The target was a C-type lysozyme inhibitor domain-containing protein from Pseudoalteromonas.

Target sequence: MRTQLLRAAIGVCMAGSAFAAQATIFTCSGVVTKVASHNGNFEVRYNSERFGAQMEPVIIYDTHTYLLGPVLKAIEAGQTSGTIYNLVIENRDGSDTRCYDGESENALIGISKKY

Starting nanobody, numbered sequentially along the chain: EVQLVESGGGLVQPGGSLRLSCAASGRTSSIYAMAWFRQAPGQEREFVAGIIISPGLTLYADSVRGRFTNSRDNSKNTLYLQMNSLRAEDTAVYYCAAIVVPDNRSVNNPDDYDYWGQGTLVTVSS

Computed backbone of the complex, before any changes:
Amino acid sequence: MRTQLLRAAIGVCMAGSAFAAQATIFTCSGVVTKVASHNGNFEVRYNSERFGAQMEPVIIYDTHTYLLGPVLKAIEAGQTSGTIYNLVIENRDGSDTRCYDGESENALIGISKKY
Amino acid sequence: EVQLVESGGGLVQPGGSLRLSCAASGRTSSIYAMAWFRQAPGQEREFVAGIIISPGLTLYADSVRGRFTNSRDNSKNTLYLQMNSLRAEDTAVYYCAAIVVPDNRSVNNPDDYDYWGQGTLVTVSS
């Protein structure tokens, strides 16, 4: 209901700007724990540094399968030393939940070790 | 603490080109991302172009894609914005900004940036 009410209010103001919806690109830090194939994509799971909890998975789509190698290295580093990584995430559905425990469509577009 | 100093702004005719520079100093090894934002009179600041330094990911607003190119010096302390095919709507004050604390930060939201330059004015007018 929150999402529906917000969309209704914005929809009245945004009739012309619905075509200008822009992806939100943000970074979440955590320990990468798993990757698994699902329906032709790969789901990446991580434990958030911010919340100390497992987050909803981020998705490697078929255009970004080059991220699998780096993700596997991050999982190994997480298991051996708890190494924290920065995950660069693109959300395309207009939700601004960022690194919170949300149900947003989130694509992984980058990953690197946090110092 | 990071200091950012922009340069390269000026007056240019439509269709012209300009190159902006952003020199970073201070604790530059702690910089996670750098970006260009711009603000026209009466408008909110808007994202123009950015780079997440590791893994070297460059990002562009749709309004500038194909016309503007973001790049860094090999020394990695200077960010450039090459602006080609300039239009009147590109007139704005251009700001360089940096993120040091990356978690839960949106790279295209100006409110999430830790450090800002003072800005450089670009005027596109005949």

All structures and effects on binding are computed estimates, and none was measured.

## Trial 1: Y32→W

Y32, in CDR1 of the binder, lay against target T27 and N86 and hydrogen-bonded to T27. Y32→W was expected to weaken the complex relative to the starting design, which remained the current lead. The variant could not be placed reliably on the target. Tryptophan is larger and lacks the tyrosine hydroxyl, so it may have fitted this polar patch poorly.

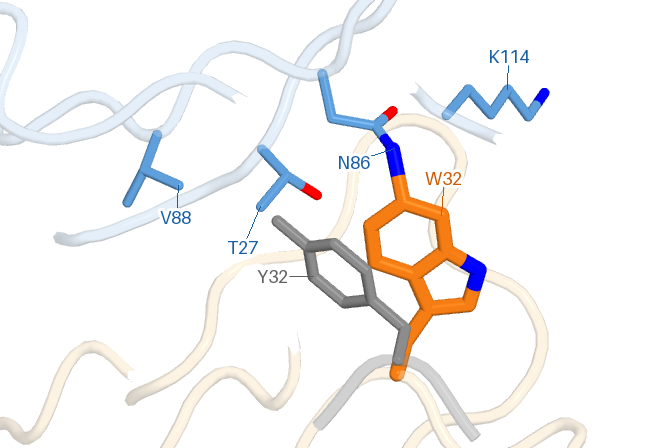
Y32→W near target T27, N86, V88 and K114, with the old side chain in gray, the new one in orange and target residues in blue. Throughout, dashed lines are the polar contacts of just the one model drawn; only those that persist from model to model count as bonds in the text.

## Trial 2: P102→Q and D103→Y

In CDR3, P102 rested on target T27. D103 touched target S29, hydrogen-bonded to its backbone and formed a salt bridge with target R50. With both edits made, the predicted interaction was undermined, and the pair was dropped. No dependable binding geometry emerged. Losing the rigid proline or the negative charge could each have been responsible.

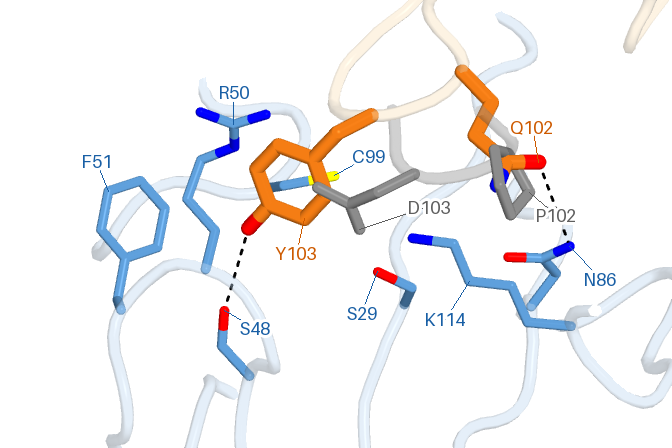
P102→Q and D103→Y near target S29, R50, N86 and K114.

## Trial 3: N104→I and N108→L

Both edits replaced CDR3 asparagines with hydrophobic residues. N104 sat against target R50, R98 and C99, with hydrogen bonds from its main chain to T27 and R98 and from its side chain to the C99 backbone. N108 bonded to the backbone of target A23. The edits presumably made the binder inferior to the current lead and were discarded. The binding mode became uncertain. Neither new side chain can form hydrogen bonds, but their effects could not be separated.

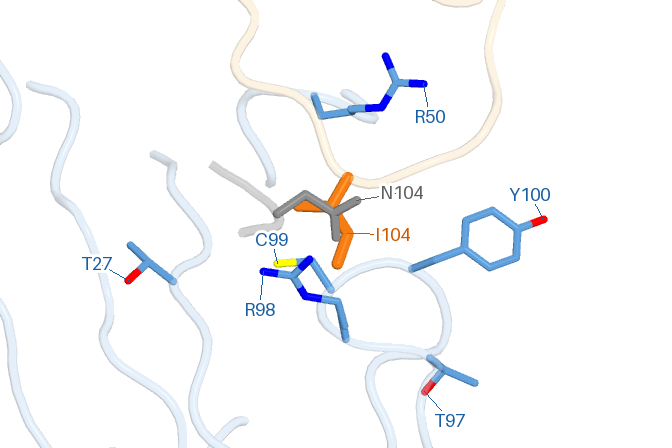
N104→I near target T27, R50, R98 and C99.

## Trial 4: D103→H

This edit changed only the aspartate that contacted target S29 and R50. Carrying D103→H, the modelled complex appeared less stable than that of the current lead, and the edit was not kept. Its contacts could not be assigned with confidence. Like tyrosine in trial 2, histidine put a bulkier ring without negative charge where a small carboxylate had probably fitted better.

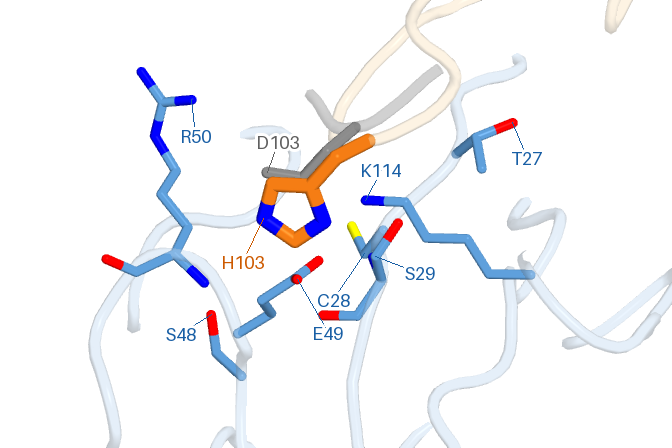
D103→H, overlaid on the earlier pose, near target S29, R50 and K114.

## Trial 5: N104→D

N104 lay beside target R50 and R98, and its amide bonded to the backbone of target C99. The prediction for N104→D suggested poorer binding, so asparagine stayed. No trustworthy pose was obtained. Aspartate might seem suited to the nearby arginines, but it cannot donate a side-chain hydrogen bond, which may have mattered more than charge.

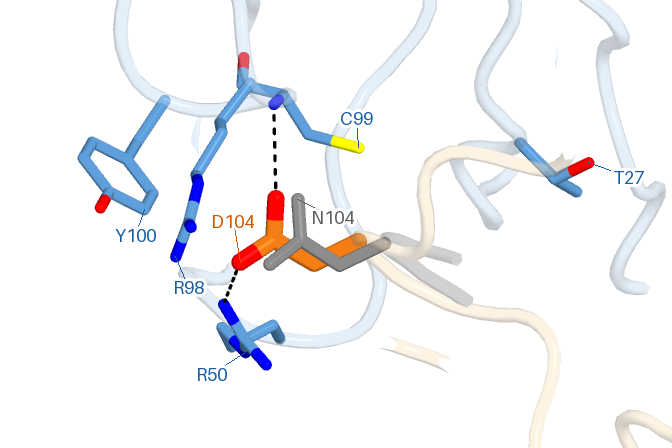
N104→D near target R50, R98 and C99.

## Trial 6: N108→T

N108 hydrogen-bonded to the backbone of target A23, in the loop preceding the I25 strand. N108→T was predicted to be roughly affinity-neutral, and the current lead was retained. The binder shifted on the target, and T108 only grazed target I25. The A23 bond was apparently dispensable here, or the shift made up for its loss.

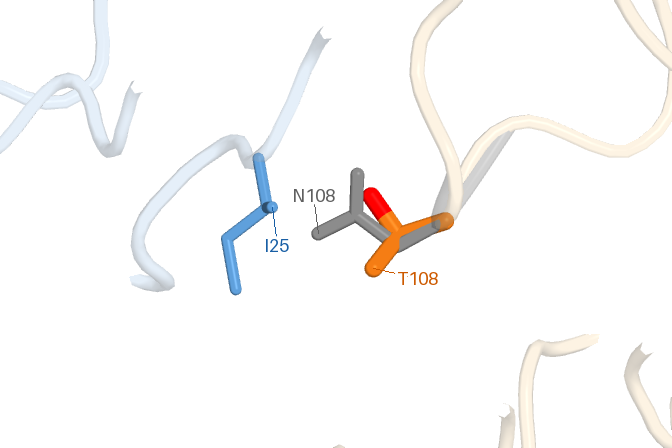
N108→T near target I25, with the old binder overlaid on the new pose.

## Trial 7: D112→R

Binder D112, in CDR3, formed a salt bridge with target R98. D112→R was expected to weaken the complex and was set aside. The variant's position on the target was unresolved. Reversing the charge probably turned an attraction to R98 into repulsion.

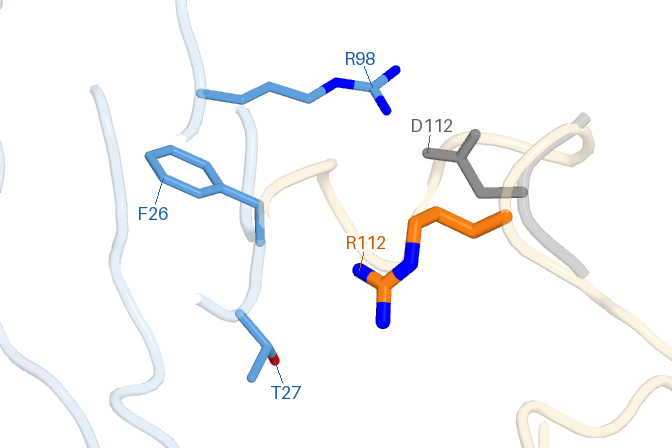
D112→R, overlaid on the earlier pose, near target F26, T27 and R98.

## Trial 8: P102→R

P102 rested against target T27, just ahead of the CDR3 stretch that paired with the target strand. Once P102→R was made, the modelled interaction was undermined, and proline was retained. No credible arrangement was found for the complex. Arginine, like glutamine in trial 2, is long and flexible, and may have failed to hold the loop in shape.

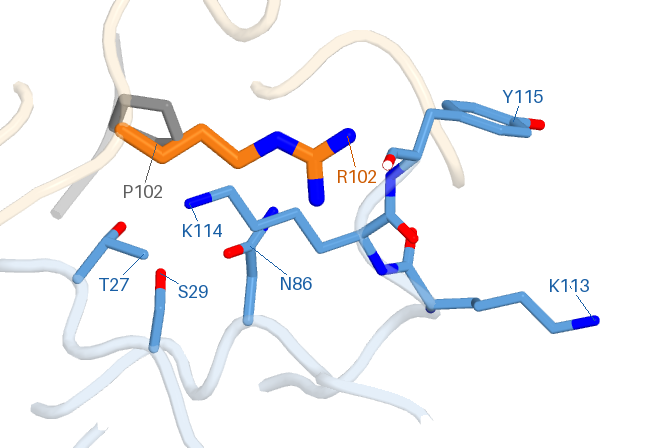
P102→R, overlaid on the earlier pose, near target T27, N86 and K114.

## Trial 9: S54→I and N108→D

S54, in CDR2, hydrogen-bonded through its main chain to target S112, while N108 bonded to the backbone of target A23. Together, the edits presumably left the binder inferior to the current lead, and neither was carried forward. The new contacts were indeterminate. A branched hydrophobic group beside S112 or a carboxylate facing backbone carbonyls could have been unfavorable, but neither was tested alone.

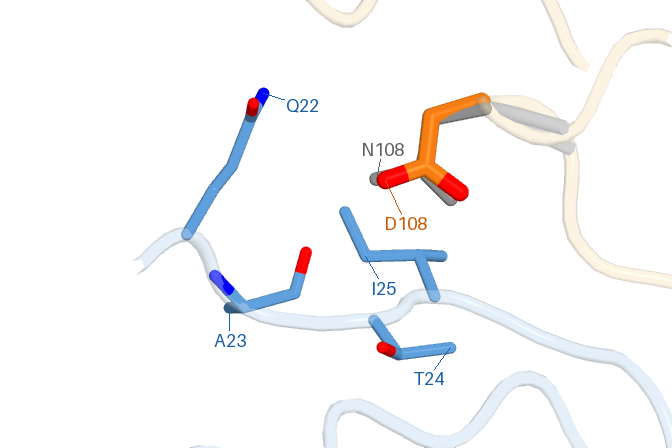
N108→D, overlaid on the earlier pose, near target A23, T24 and I25.

## Trial 10: I52→K

I52, in CDR2, made a hydrophobic contact with V88 on a target strand. With I52→K, the predicted complex appeared less stable, and the edit was rejected. The variant had no well-defined placement. Lysine probably brought a charge into a nonpolar contact that offered nothing to compensate for its lost hydration.

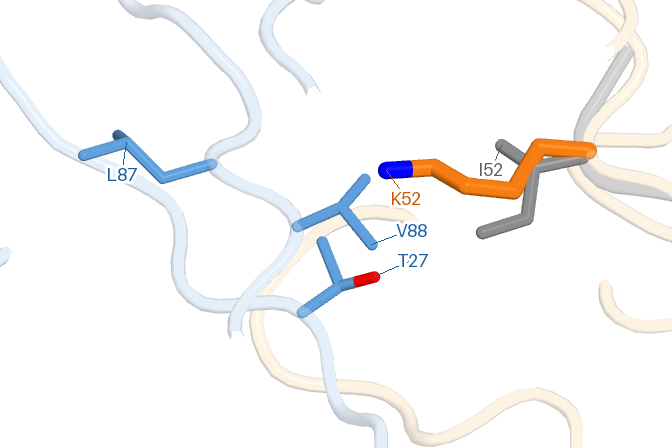
I52→K, overlaid on the earlier pose, near target T27, L87 and V88.

## Trial 11: S106→D

The hydroxyl of S106, in CDR3, bonded to the backbone of target I25. Modelling S106→D suggested poorer binding, and the current lead stood. The pose was too uncertain to interpret. Aspartate removed a hydrogen-bond donor and added a negative charge that this part of the target may disfavor.

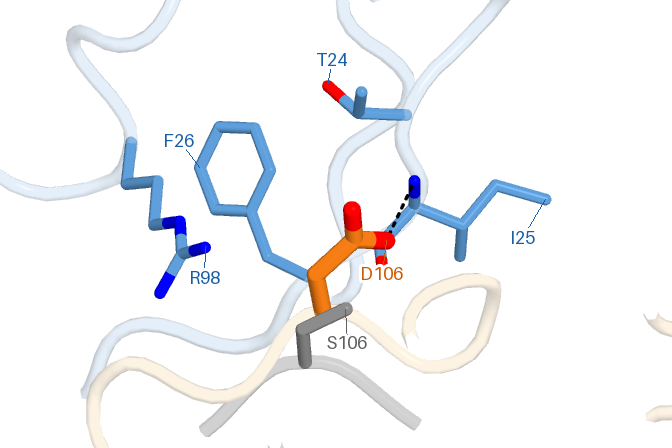
S106→D near target T24, I25, F26 and R98.

## Trial 12: N104→F

N104 nestled against target R50, R98 and C99 and bonded to the C99 backbone. N104→F was predicted to be affinity-reducing and was not adopted. No reliable complex was obtained. Isoleucine, aspartate and phenylalanine all lack the amide donor, which suggested that this site preferred a compact side chain able to supply one.

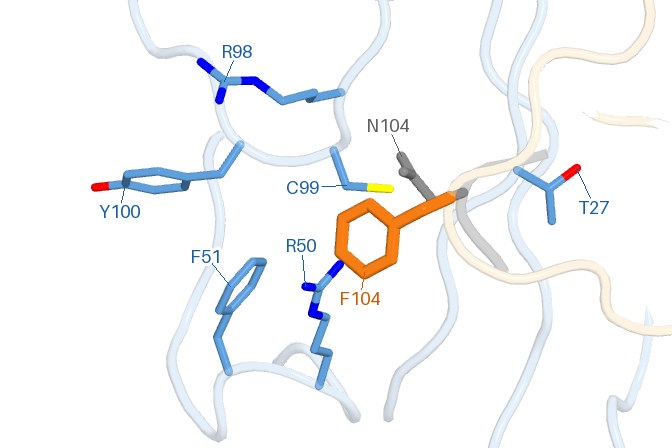
N104→F near target R50, R98, C99 and Y100.

## Trial 13: D112→P

This edit put proline in place of the binder aspartate paired with target R98. D112→P was expected to weaken the complex, so aspartate remained. The binding geometry was again unclear. Both proline and arginine removed the carboxylate, pointing to the salt bridge as the likely common loss, although proline may also have distorted the loop.

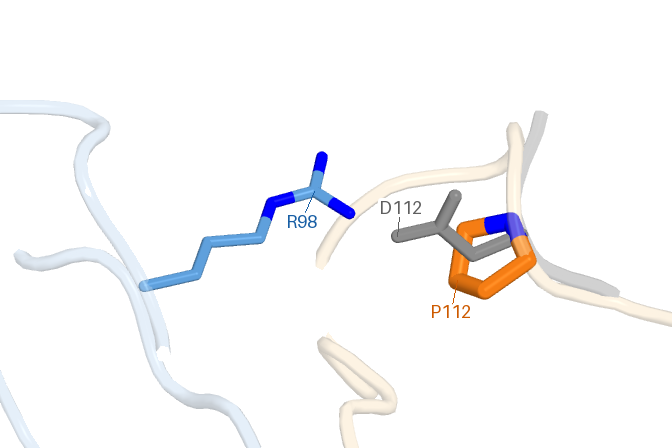
D112→P, overlaid on the earlier pose, near target R98.

## Trial 14: S106→R

S106 contributed a side-chain hydrogen bond to the backbone of target I25. Once S106→R was made, the predicted interaction was greatly strengthened, and the variant became the current lead. R106 gave up that bond but lay along target T24 and R98 and formed a salt bridge with target D96. The new ion pair and broader contact apparently outweighed the nearby positive charge of R98. An acidic partner within reach would also help explain why aspartate fared poorly here.

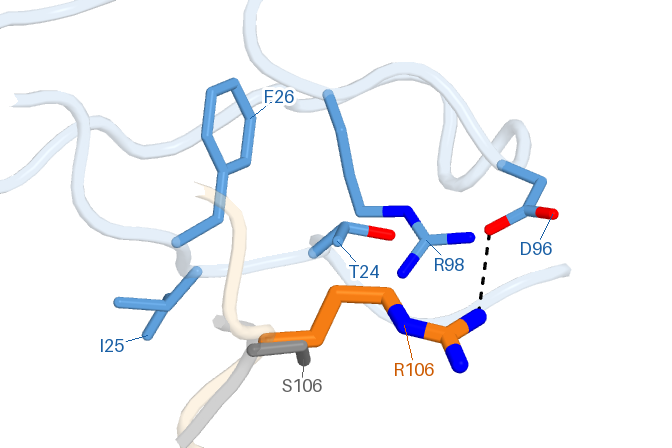
S106→R near target T24, D96 and R98.

## Trial 15: S54→D and T58→I

Both edits were made in CDR2 of the lead carrying R106. S54 bonded through its main chain to target S112, whereas T58 had no consistent contact with the target. The pair presumably made the binder superior to the current lead, and both were carried forward. D54 kept the main-chain bond and also rested against S112, while I58 still made no lasting contact. The closer fit at S112 may have helped, but an indirect effect of I58 on the loop could not be excluded.

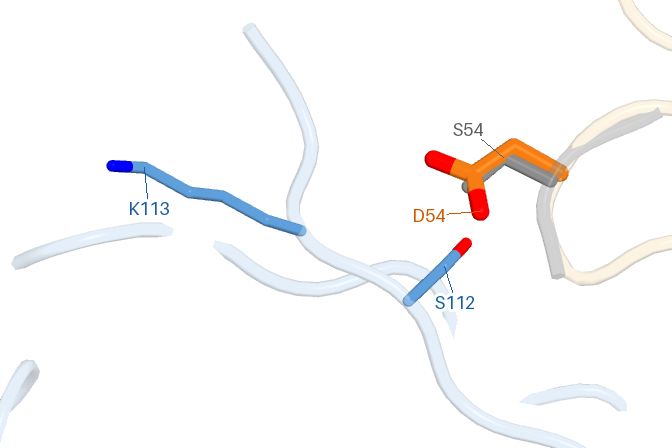
S54→D near target S112 and K113.

## Trial 16: N108→Q

In the current lead, N108 bonded to the backbones of target A23 and I25 and leaned on I25. Carrying N108→Q, the modelled complex appeared more stable, and the edit was kept. Q108 made the same contacts, so these alone did not explain the gain. Elsewhere, binder P102 gained a main-chain hydrogen bond to target T27 and contact with K114, and binder R106 exchanged contact with target T24 for T97. Binder Y32 lost its hydrogen bond to T27. The longer amide may have let CDR3 settle slightly differently.

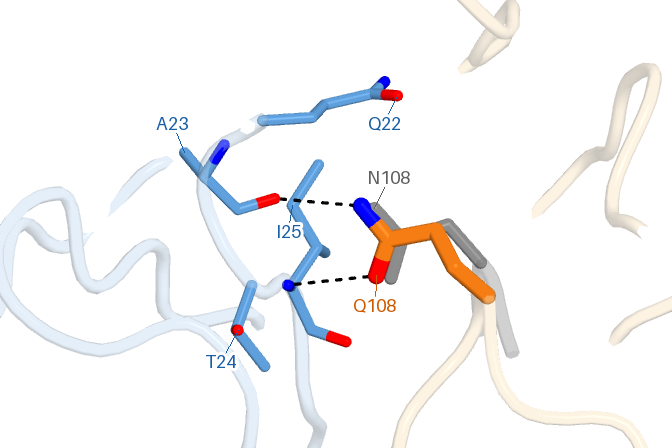
N108→Q near target A23, T24 and I25.

## Final design and target preferences

The best design combined S54→D, T58→I, S106→R and N108→Q. It had a confidently modelled interface and was predicted to bind far better than the starting nanobody.

Final sequence: EVQLVESGGGLVQPGGSLRLSCAASGRTSSIYAMAWFRQAPGQEREFVAGIIIDPGLILYADSVRGRFTNSRDNSKNTLYLQMNSLRAEDTAVYYCAAIVVPDNRRVQNPDDYDYWGQGTLVTVSS

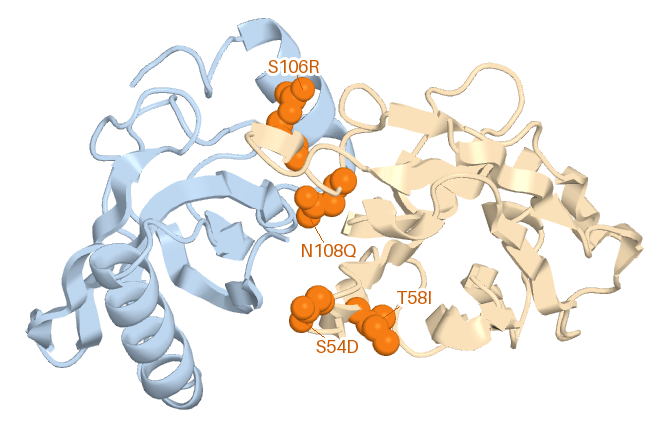
The final complex, with the target in pale blue, the binder in pale orange and side chains that differ from the start as orange spheres.

The predictions favored a CDR3 lying along the target strand, with main-chain hydrogen bonds from binder N104 and R105 to T27 and from binder V107 to I25. Beside this pairing, they favored arginine at binder position 106 to reach target D96, and aspartate at 112 to meet target R98. Proline was preferred at 102, aspartate at 103 and asparagine at 104. In the final model, D103 bonded to target S29 and Y100 and no longer paired with R50, so its value may extend beyond charge. At 108, glutamine preserved the bonds to the target backbone and improved on asparagine, while threonine had been merely tolerated.

Outside CDR3, the predictions favored tyrosine at 32 against target T27 and N86, and a hydrophobic residue at 52 against target V88. Binder L57 and L59 covered target I109 and I25 but were never varied. D54 and I58 were supported only as a pair.

The predictions disfavored a larger ring at 32, a positive charge at 52, a long flexible residue at 102, rings at 103, loss of the amide at 104, an acid at 106 and removal of the acid at 112.